Changing a nanobody against a bacterial PDZ domain

The target was a PDZ domain-containing protein from Desulfobulbaceae, and the sequence used may represent only one of its domains.

Target sequence: MGLALQELTSELAKQFGYDKGQGILITQITPNSPADSVGIQAGQLIEEVNRVRVHSVADLKKAVKKGKNPNQLLLRIRAGEYSKYVVLRIEK

The starting binder was a 120-residue nanobody: QVQLVESGGGLVQPGGSLRLSCAASGFTFSENRMSWVRQAPGEGFEWVSSIHPEGEIHDGDSAKGRFTTSRDDAKNTLYLQMSNLQPEDTGVYYCATIRIDESLVLSASWGQGTQVTVSS

Folding the sequences together gives this model.
């Protein structure tokens, strides 16, 4: 997958210019991973998984477990001042 | 370490049946959604079905009416009962799951796959 994640603490939200609870912070991207190929970068947020709003790692875990299709995740990513939807395809 | 091992594939005639199994280890099987995915020769991966921890089943188009997914949490085993198989069902069938591990890394785990061949 190529994504390492962290809770968006109040301190990190302030540092990155985000609101408290805005999403889950992406801390690392593995080069040449599915996440890298779709242009996800460290410092961005995951705001939604499969159209479900997530505010914490606990929310993210629930959303990932409840999806229907295991081959992909639809992510809403906050990148700077704008958010975009990306499809992260799960491959062997 | 996560391991998923599929079995039960083989050669079958059109209209036949097979039961696939997936033995799972290295994670809490009962708390995770489990899925079947297949790949026909020269094709991409196709979602077949998923079964949630609560037992709710969601089928892809290829599985509706012909395939039945089940799980036995006591045995850490996922099953796919396939019936009325046709040549287009030929492919490698994989057991898969998506998890966020203790290190907060989003990961997918797949088995090695089991070959299903439907041919007269």
């Amino acid at each position: 997958m190529g994504l390492a994640l962290q809770e968006l603490t109040s301190e990190l939200a302030k540092q990155f210019g985000y609101d408290k609870g805005q999403g889950i912070l992406i801390t690392q991207i593995t080069p040449n991973s599915p996440a890298d190929s779709v242009g996800i970068q460290a410092g961005q947020l995951i705001e939604e998984v499969n159209r479900v709003r997530v505010h914490s790692v606990a929310d993210l875990k629930k959303a990932v477990k409840k999806g229907k299709n295991p081959n992909q995740l639809l992510l809403r990513i906050r990148a700077g001042e704008y958010s975009k939807y990306v499809v992260l395809r799960i491959e062997k | 370490q996560v391991q998923l091992v599929e079995s039960g594939g083989g050669l079958v005639q059109p209209g036949g049946s097979l039961r696939l199994s997936c033995a799972a280890s290295g994670f809490t099987f009962s708390e995770n959604r489990m899925s079947w995915v297949r790949q026909a020769p020269g094709e991409g991966f196709e979602w077949v079905s998923s079964i949630h921890p609560e037992g709710e089943i969601h089928d892809g188009d290829s599985a509706k009416g012909r395939f039945t997914t089940s799980r036995d949490d006591a045995k850490n085993t996922l099953y796919l009962q396939m019936s009325n198989l046709q040549p287009e069902d030929t492919g490698v069938y994989y057991c898969a799951t998506i998890r966020i591990d203790e290190s907060l890394v989003l990961s997918a785990s797949w088995g090695q796959g089991t070959q299903v061949t439907v041919s007269s």

The site on the target comprised an N-terminal strand (Leu3 to Leu5), a helix face (Val57 to Lys65), the lysine-rich loop after it (Lys66 to Asn71), and nearby Met1, Gly2, Leu73, Ile90 and Lys92. Numbering is sequential along each chain and follows no antibody scheme. Nothing was measured: the structures were computed, and each effect on binding came from a model's assessment of the predicted interface. Every round altered the best design so far, called the reference, and was compared with it.

Round 1 made the change His58→Leu in the binder's CDR2, where histidine rested against target Lys68. The change was predicted to be neutral, and the reference stayed. Leucine only grazed the lysine, suggesting that the histidine contact had contributed little.

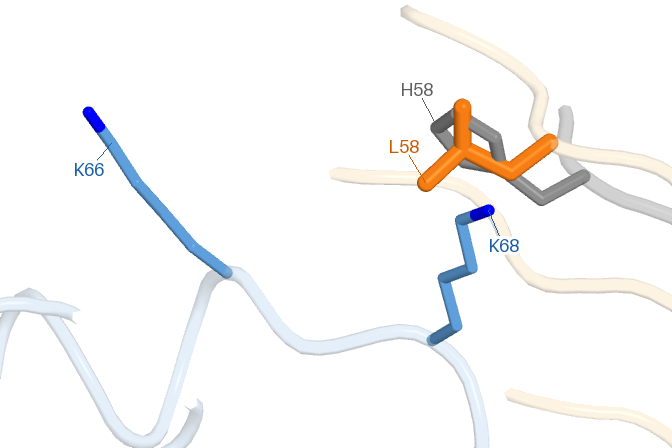
His58→Leu beside target Lys66 and Lys68, with the old side chain gray, the new one orange and target residues blue. Throughout, dashed lines are the polar contacts of just the one model drawn; the text counts only contacts that most of the models share.

Round 2 combined His52→Asp in CDR2 with Ile100→Val in CDR3. The histidine had touched target Lys66, and the isoleucine target Leu60 and Lys61. Predicted affinity rose, and the pair became the reference. Valine kept both helix contacts, while aspartate only brushed target Lys65 to Gly67. Binder Arg33 gained contact with target Lys66, and binder Pro53 with target Lys65. A negative charge plausibly suited this lysine-rich stretch, but neither change was tested alone.

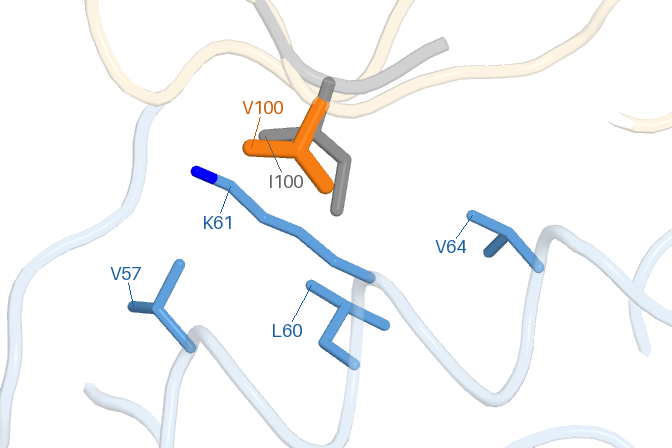
Ile100→Val with target Val57, Leu60, Lys61 and Val64.

Round 3 tried Ser50→Arg in CDR2, where serine hydrogen-bonded to the backbone of target Lys68. The variant was expected to be a much weaker binder and was dropped. The model could not place it reliably. Arginine was probably too long for a position so near the target backbone, and it brought positive charge toward the lysines.

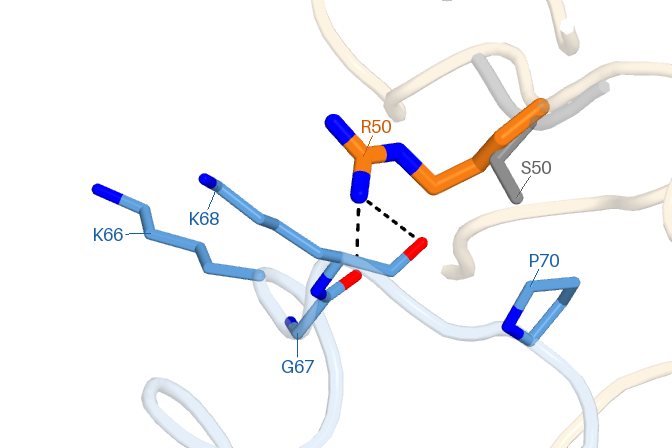
Ser50→Arg with target Lys66, Gly67, Lys68 and Pro70.

Round 4 paired Arg33→Lys in CDR1 with Val100→Phe. The arginine lay against target Lys65 and Lys66 and hydrogen-bonded to the latter's backbone, while the valine met target Leu60 and Lys61. Predicted binding was far weaker, so neither change was kept. No dependable complex emerged. Lysine retains the charge but lacks arginine's spread of hydrogen-bond donors, and phenylalanine may have crowded the helix; either could have been responsible.

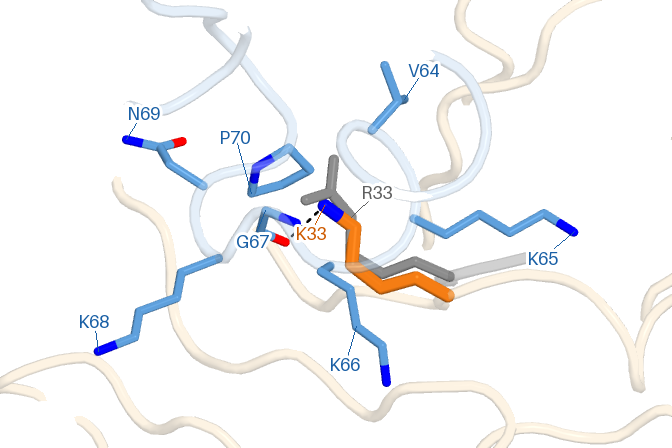
Arg33→Lys with the target stretch from Val64 to Pro70.

Round 5 introduced His58→Asn and, in CDR3, Ile98→Leu. The histidine contacted target Lys68, and the isoleucine target Pro70, Leu73 and Ile90. This design was predicted to bind better and became the reference. Asparagine still met Lys68, while leucine exchanged Pro70 for Met1 and Val64. Binder Asp52 now formed a salt bridge with target Lys66, although binder Leu106 lost target Leu73 and binder Ala108 drew away from target Ile90. Leucine's branching may have fitted the hydrophobic patch better, but the gain belonged to the pair.

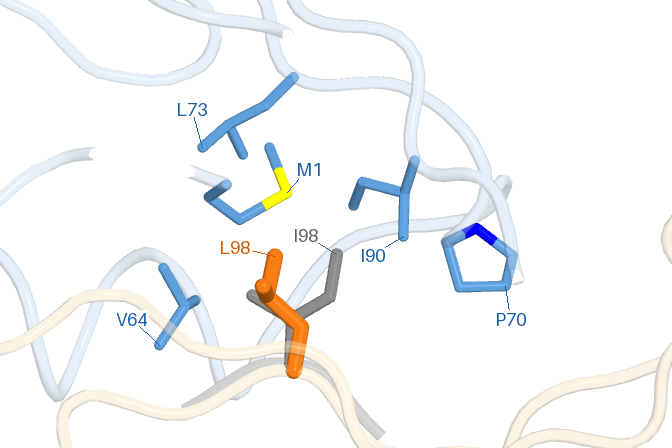
Ile98→Leu with target Met1, Val64, Pro70, Leu73 and Ile90.

In round 6 the changes were Pro53→Gln in CDR2 and Val100→Trp. Proline had touched target Lys65, and valine target Leu60 and Lys61. Predicted affinity fell sharply, and both were discarded. The binding arrangement was left uncertain. As in round 4, an aromatic ring at binder position 100 may have been too bulky, though removing proline could also have loosened CDR2.

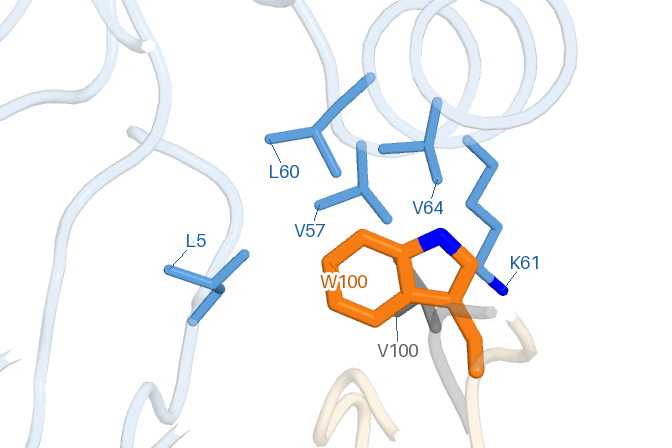
Val100→Trp with target Leu5, Val57, Leu60, Lys61 and Val64.

Round 7 tested Asp52→Asn with Leu106→Tyr in CDR3. The aspartate held the salt bridge to target Lys66; the leucine touched target Met1 and Leu3 and shared a backbone hydrogen bond with Leu3. The pair was predicted to be strongly deleterious and was set aside. The model found no convincing placement. Asparagine cannot form a salt bridge, and tyrosine may not have fitted beside the target strand, but their effects could not be separated.

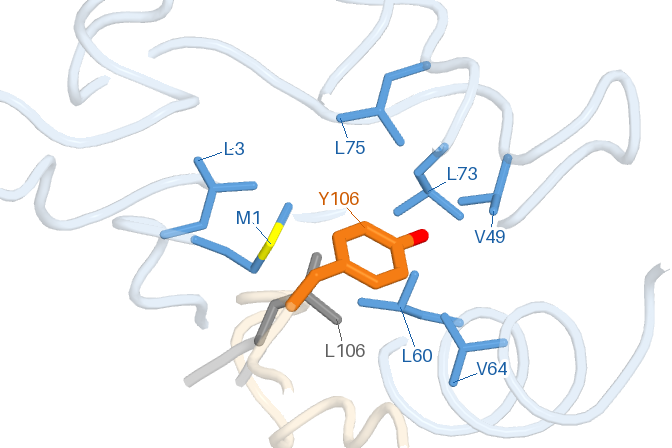
Leu106→Tyr, laid onto the earlier design's pose, with target Met1, Leu3, Leu60, Val64 and Leu73.

Round 8 brought together Arg33→Asp and Ser107→Thr in CDR3. Arginine contacted target Lys65 and Lys66 and hydrogen-bonded to the backbones of Lys66 and Gly67, whereas serine only skimmed target Met1. The variant was predicted to bind much worse, leaving the reference in place. Its position on the target was unresolved. An acid might seem suited to the lysines, but aspartate is short and cannot donate hydrogen bonds to backbone carbonyls. That seemed the likelier cause, though threonine was not ruled out.

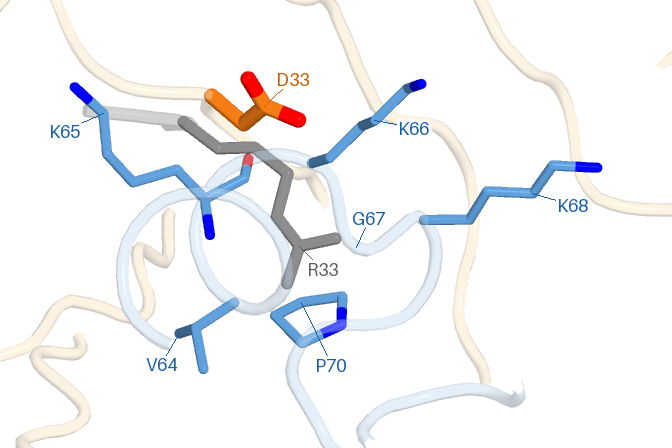
Arg33→Asp with target Val64 to Lys68 and Pro70.

Round 9 changed Asn58→Arg, at the binder position resting against target Lys68. Predicted binding was weaker, and asparagine was retained. Arginine still reached Lys68, while binder Trp110 lost a contact with target Glu91. Repulsion from the lysine was a plausible reason, since uncharged leucine had been tolerated here.

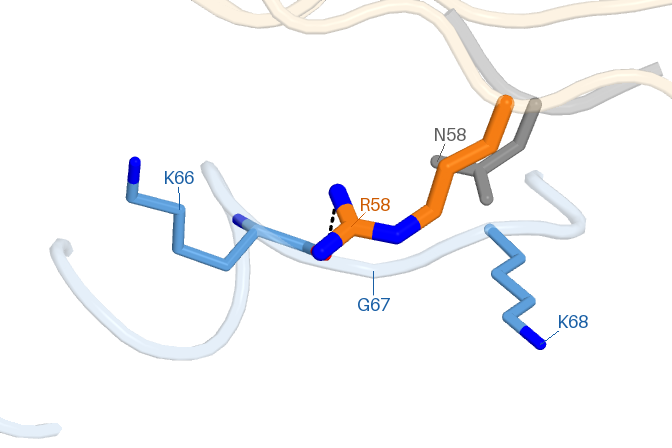
Asn58→Arg with target Lys66, Gly67 and Lys68.

Round 10 combined Arg33→Tyr with Ser107→Thr. The arginine bonded to the backbones of target Lys66 and Gly67, and the serine was marginally near target Met1. A large drop in predicted affinity followed, and the pair was rejected. Tyrosine lay against target Val64, Lys65 and Gly67 and made a backbone-to-backbone hydrogen bond with Lys65; threonine remained peripheral. Binder Val37 and Ser50 gained contacts with target Pro70 and Lys68, respectively, while binder Trp110 lost target Glu91. The additions apparently did not make up for arginine's hydrogen bonds.

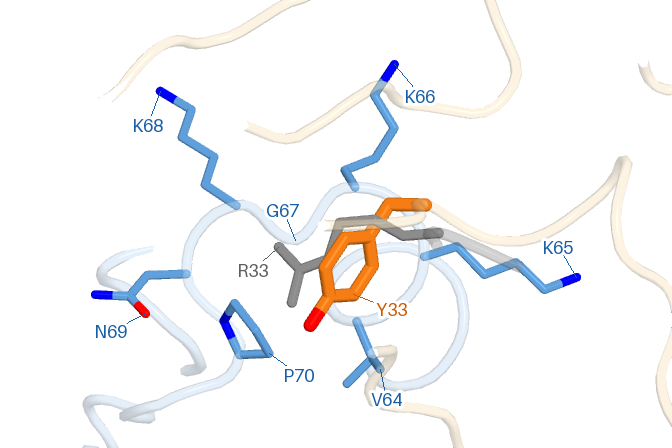
Arg33→Tyr with target residues Val64 through Pro70.

Round 11 made Arg33→His alone, replacing the side chain that engaged target Lys65 to Gly67. This was expected to be a far weaker binder, so arginine stayed. Histidine hydrogen-bonded to the backbone of target Val64 and touched Val64, Lys65 and Pro70, but the bonds to Lys66 and Gly67 disappeared. Binder Val100 also lost target Leu60. The single change showed that position 33 mattered in itself, probably because arginine can reach several backbone oxygens at once.

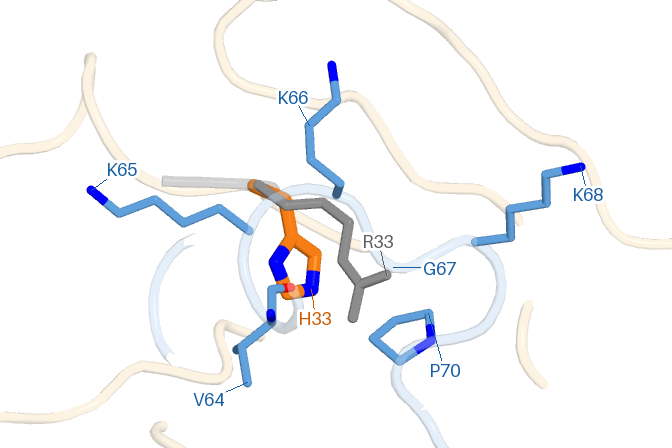
Arg33→His with target Val64, Lys65, Lys66, Gly67, Lys68 and Pro70.

Round 12 paired Arg33→Phe with Asn58→Pro, replacing the arginine bonded to the target loop and the asparagine beside target Lys68. Predicted binding was much weaker, and neither was carried forward. Phenylalanine spread across target Val64, Lys65, Gly67, Lys68 and Pro70, with a main-chain hydrogen bond to Lys65, while proline made no lasting contact. Among other shifts, binder Glu31 gained a salt bridge to target Lys65, but binder Phe45, Trp47 and Pro53 lost target Lys92, Pro70 and Lys65, respectively. Broad ring contact seemed a poor substitute for arginine's bonds, though proline may have shared the blame.

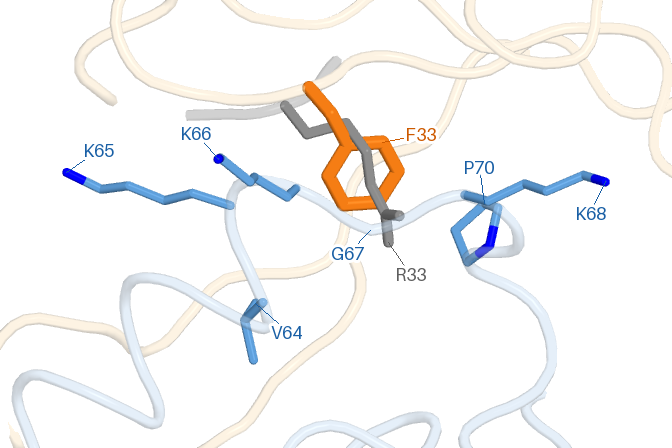
Arg33→Phe with target Val64 to Lys68 and Pro70.

Round 13 tried Leu98→Ile and Val105→Ile, both in CDR3. Leucine touched target Met1, Val64, Leu73 and Ile90, and valine touched target Ala4. The design was predicted to bind worse and was not adopted. Ile98 traded Met1 for Pro70, Ile105 kept Ala4, and binder Leu106 regained target Leu73. These similar contacts did not explain the decline, although it agreed with round 5 in hinting at a preference for leucine.

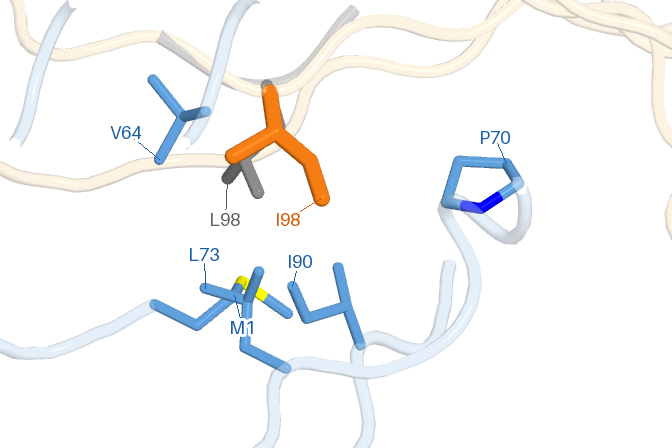
Leu98→Ile with target Met1, Val64, Pro70, Leu73 and Ile90.

Round 14 made Ala108→Val in CDR3, where alanine scarcely reached target Ile90. The change was predicted to be strongly beneficial and gave a new reference. Valine sat against Ile90, a contact that binder Leu98 gave up. Binder Arg33 and Asn58 gained hydrogen bonds to the backbones of target Lys68 and Gly67, respectively. The two added methyl groups probably filled a hydrophobic gap and may have settled the binder more closely against the loop.

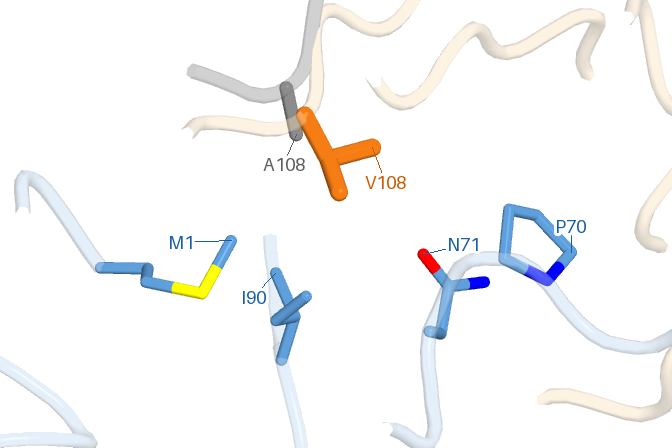
Ala108→Val with target Met1, Pro70, Asn71 and Ile90.

Round 15 combined Ser35→Thr in CDR1 with Leu98→Pro. Serine had contacted target Pro70, and leucine target Val64 and Leu73. Predicted affinity fell steeply, and the reference was unchanged. No trustworthy model of the complex resulted. Proline could have distorted the base of CDR3 while removing hydrophobic contact, and threonine could have crowded Pro70.

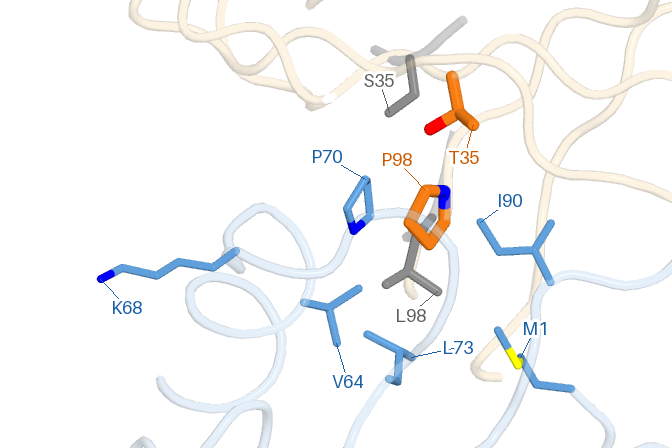
Leu98→Pro and Ser35→Thr with target Met1, Val64, Lys68, Pro70, Leu73 and Ile90.

Round 16 tested Leu104→Gly in CDR3 with Val108→Ala. Leucine lay against target Leu5 and shared a backbone hydrogen bond with it, while valine met target Ile90. The variant was predicted to bind far worse and was dropped. Glycine kept the hydrogen bond but lost the side-chain contact, and alanine only grazed target Met1 and Ile90. Binder Leu98 returned to Ile90 and binder Glu31 gained a backbone bond to target Lys65, but binder Arg33 lost its bond to target Lys68 and Trp110 lost target Asn71. Undoing round 14 probably accounted for some of the decline, leaving glycine's share unknown.

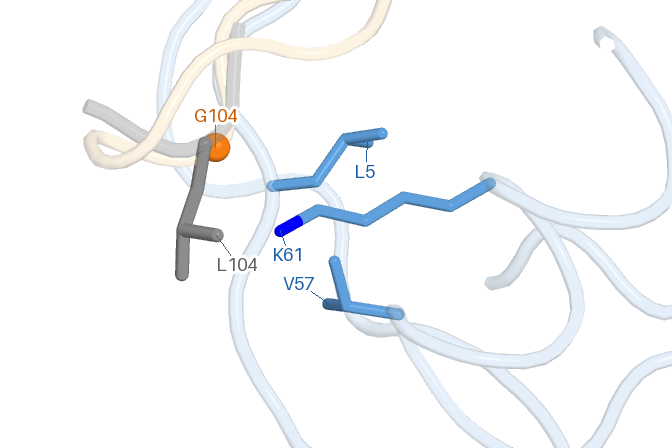
Leu104→Gly with target Leu5, Val57 and Lys61.

The best design overall was that of round 14, carrying His52→Asp, His58→Asn, Ile98→Leu, Ile100→Val and Ala108→Val. It was predicted to bind far better than the start, with a confidently modelled interface.

Final sequence: QVQLVESGGGLVQPGGSLRLSCAASGFTFSENRMSWVRQAPGEGFEWVSSIDPEGEINDGDSAKGRFTTSRDDAKNTLYLQMSNLQPEDTGVYYCATLRVDESLVLSVSWGQGTQVTVSS

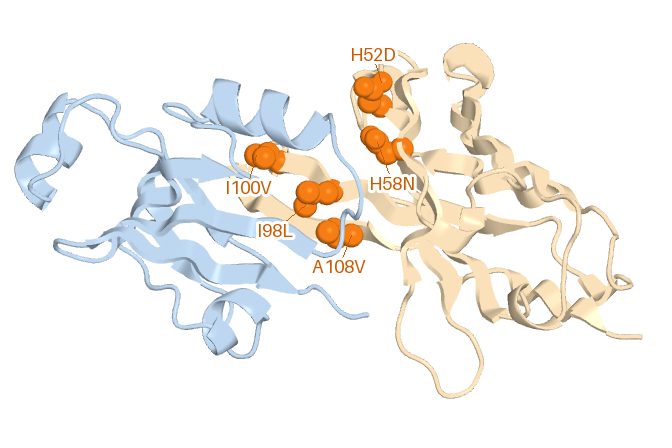
The whole final complex, with the target pale blue, the binder pale orange and side chains that differ from the start as orange spheres.

Along the target's lysine-rich stretch, the predictions favored backbone hydrogen bonding supported by negative charge. Binder Arg33 bonded to the backbones of target Val64, Lys66, Gly67 and Lys68, and every variant replacing it was predicted to bind much worse. Binder Trp47, small Ser50 and neutral Asn58 added further bonds to that loop, while binder Asp52 and Glu54 formed salt bridges with target Lys66.

Elsewhere the predictions favored aliphatic side chains of moderate size: binder Val108 against target Ile90, the clearest single gain, Leu98 against target Val64 and Leu73, and Val100 against target Leu60 and Lys61. Binder Leu104 and Leu106 paired with the target strand at Leu5 and Leu3, and the framework aromatics Phe45, Tyr94 and Trp110 met target Lys92. The predictions argued against arginine at binder positions 50 and 58 and against shrinking 108 to alanine. Aromatics at 100 or 106, proline at 58 or 98, and glycine at 104 also looked worth avoiding, though each was seen only alongside another change.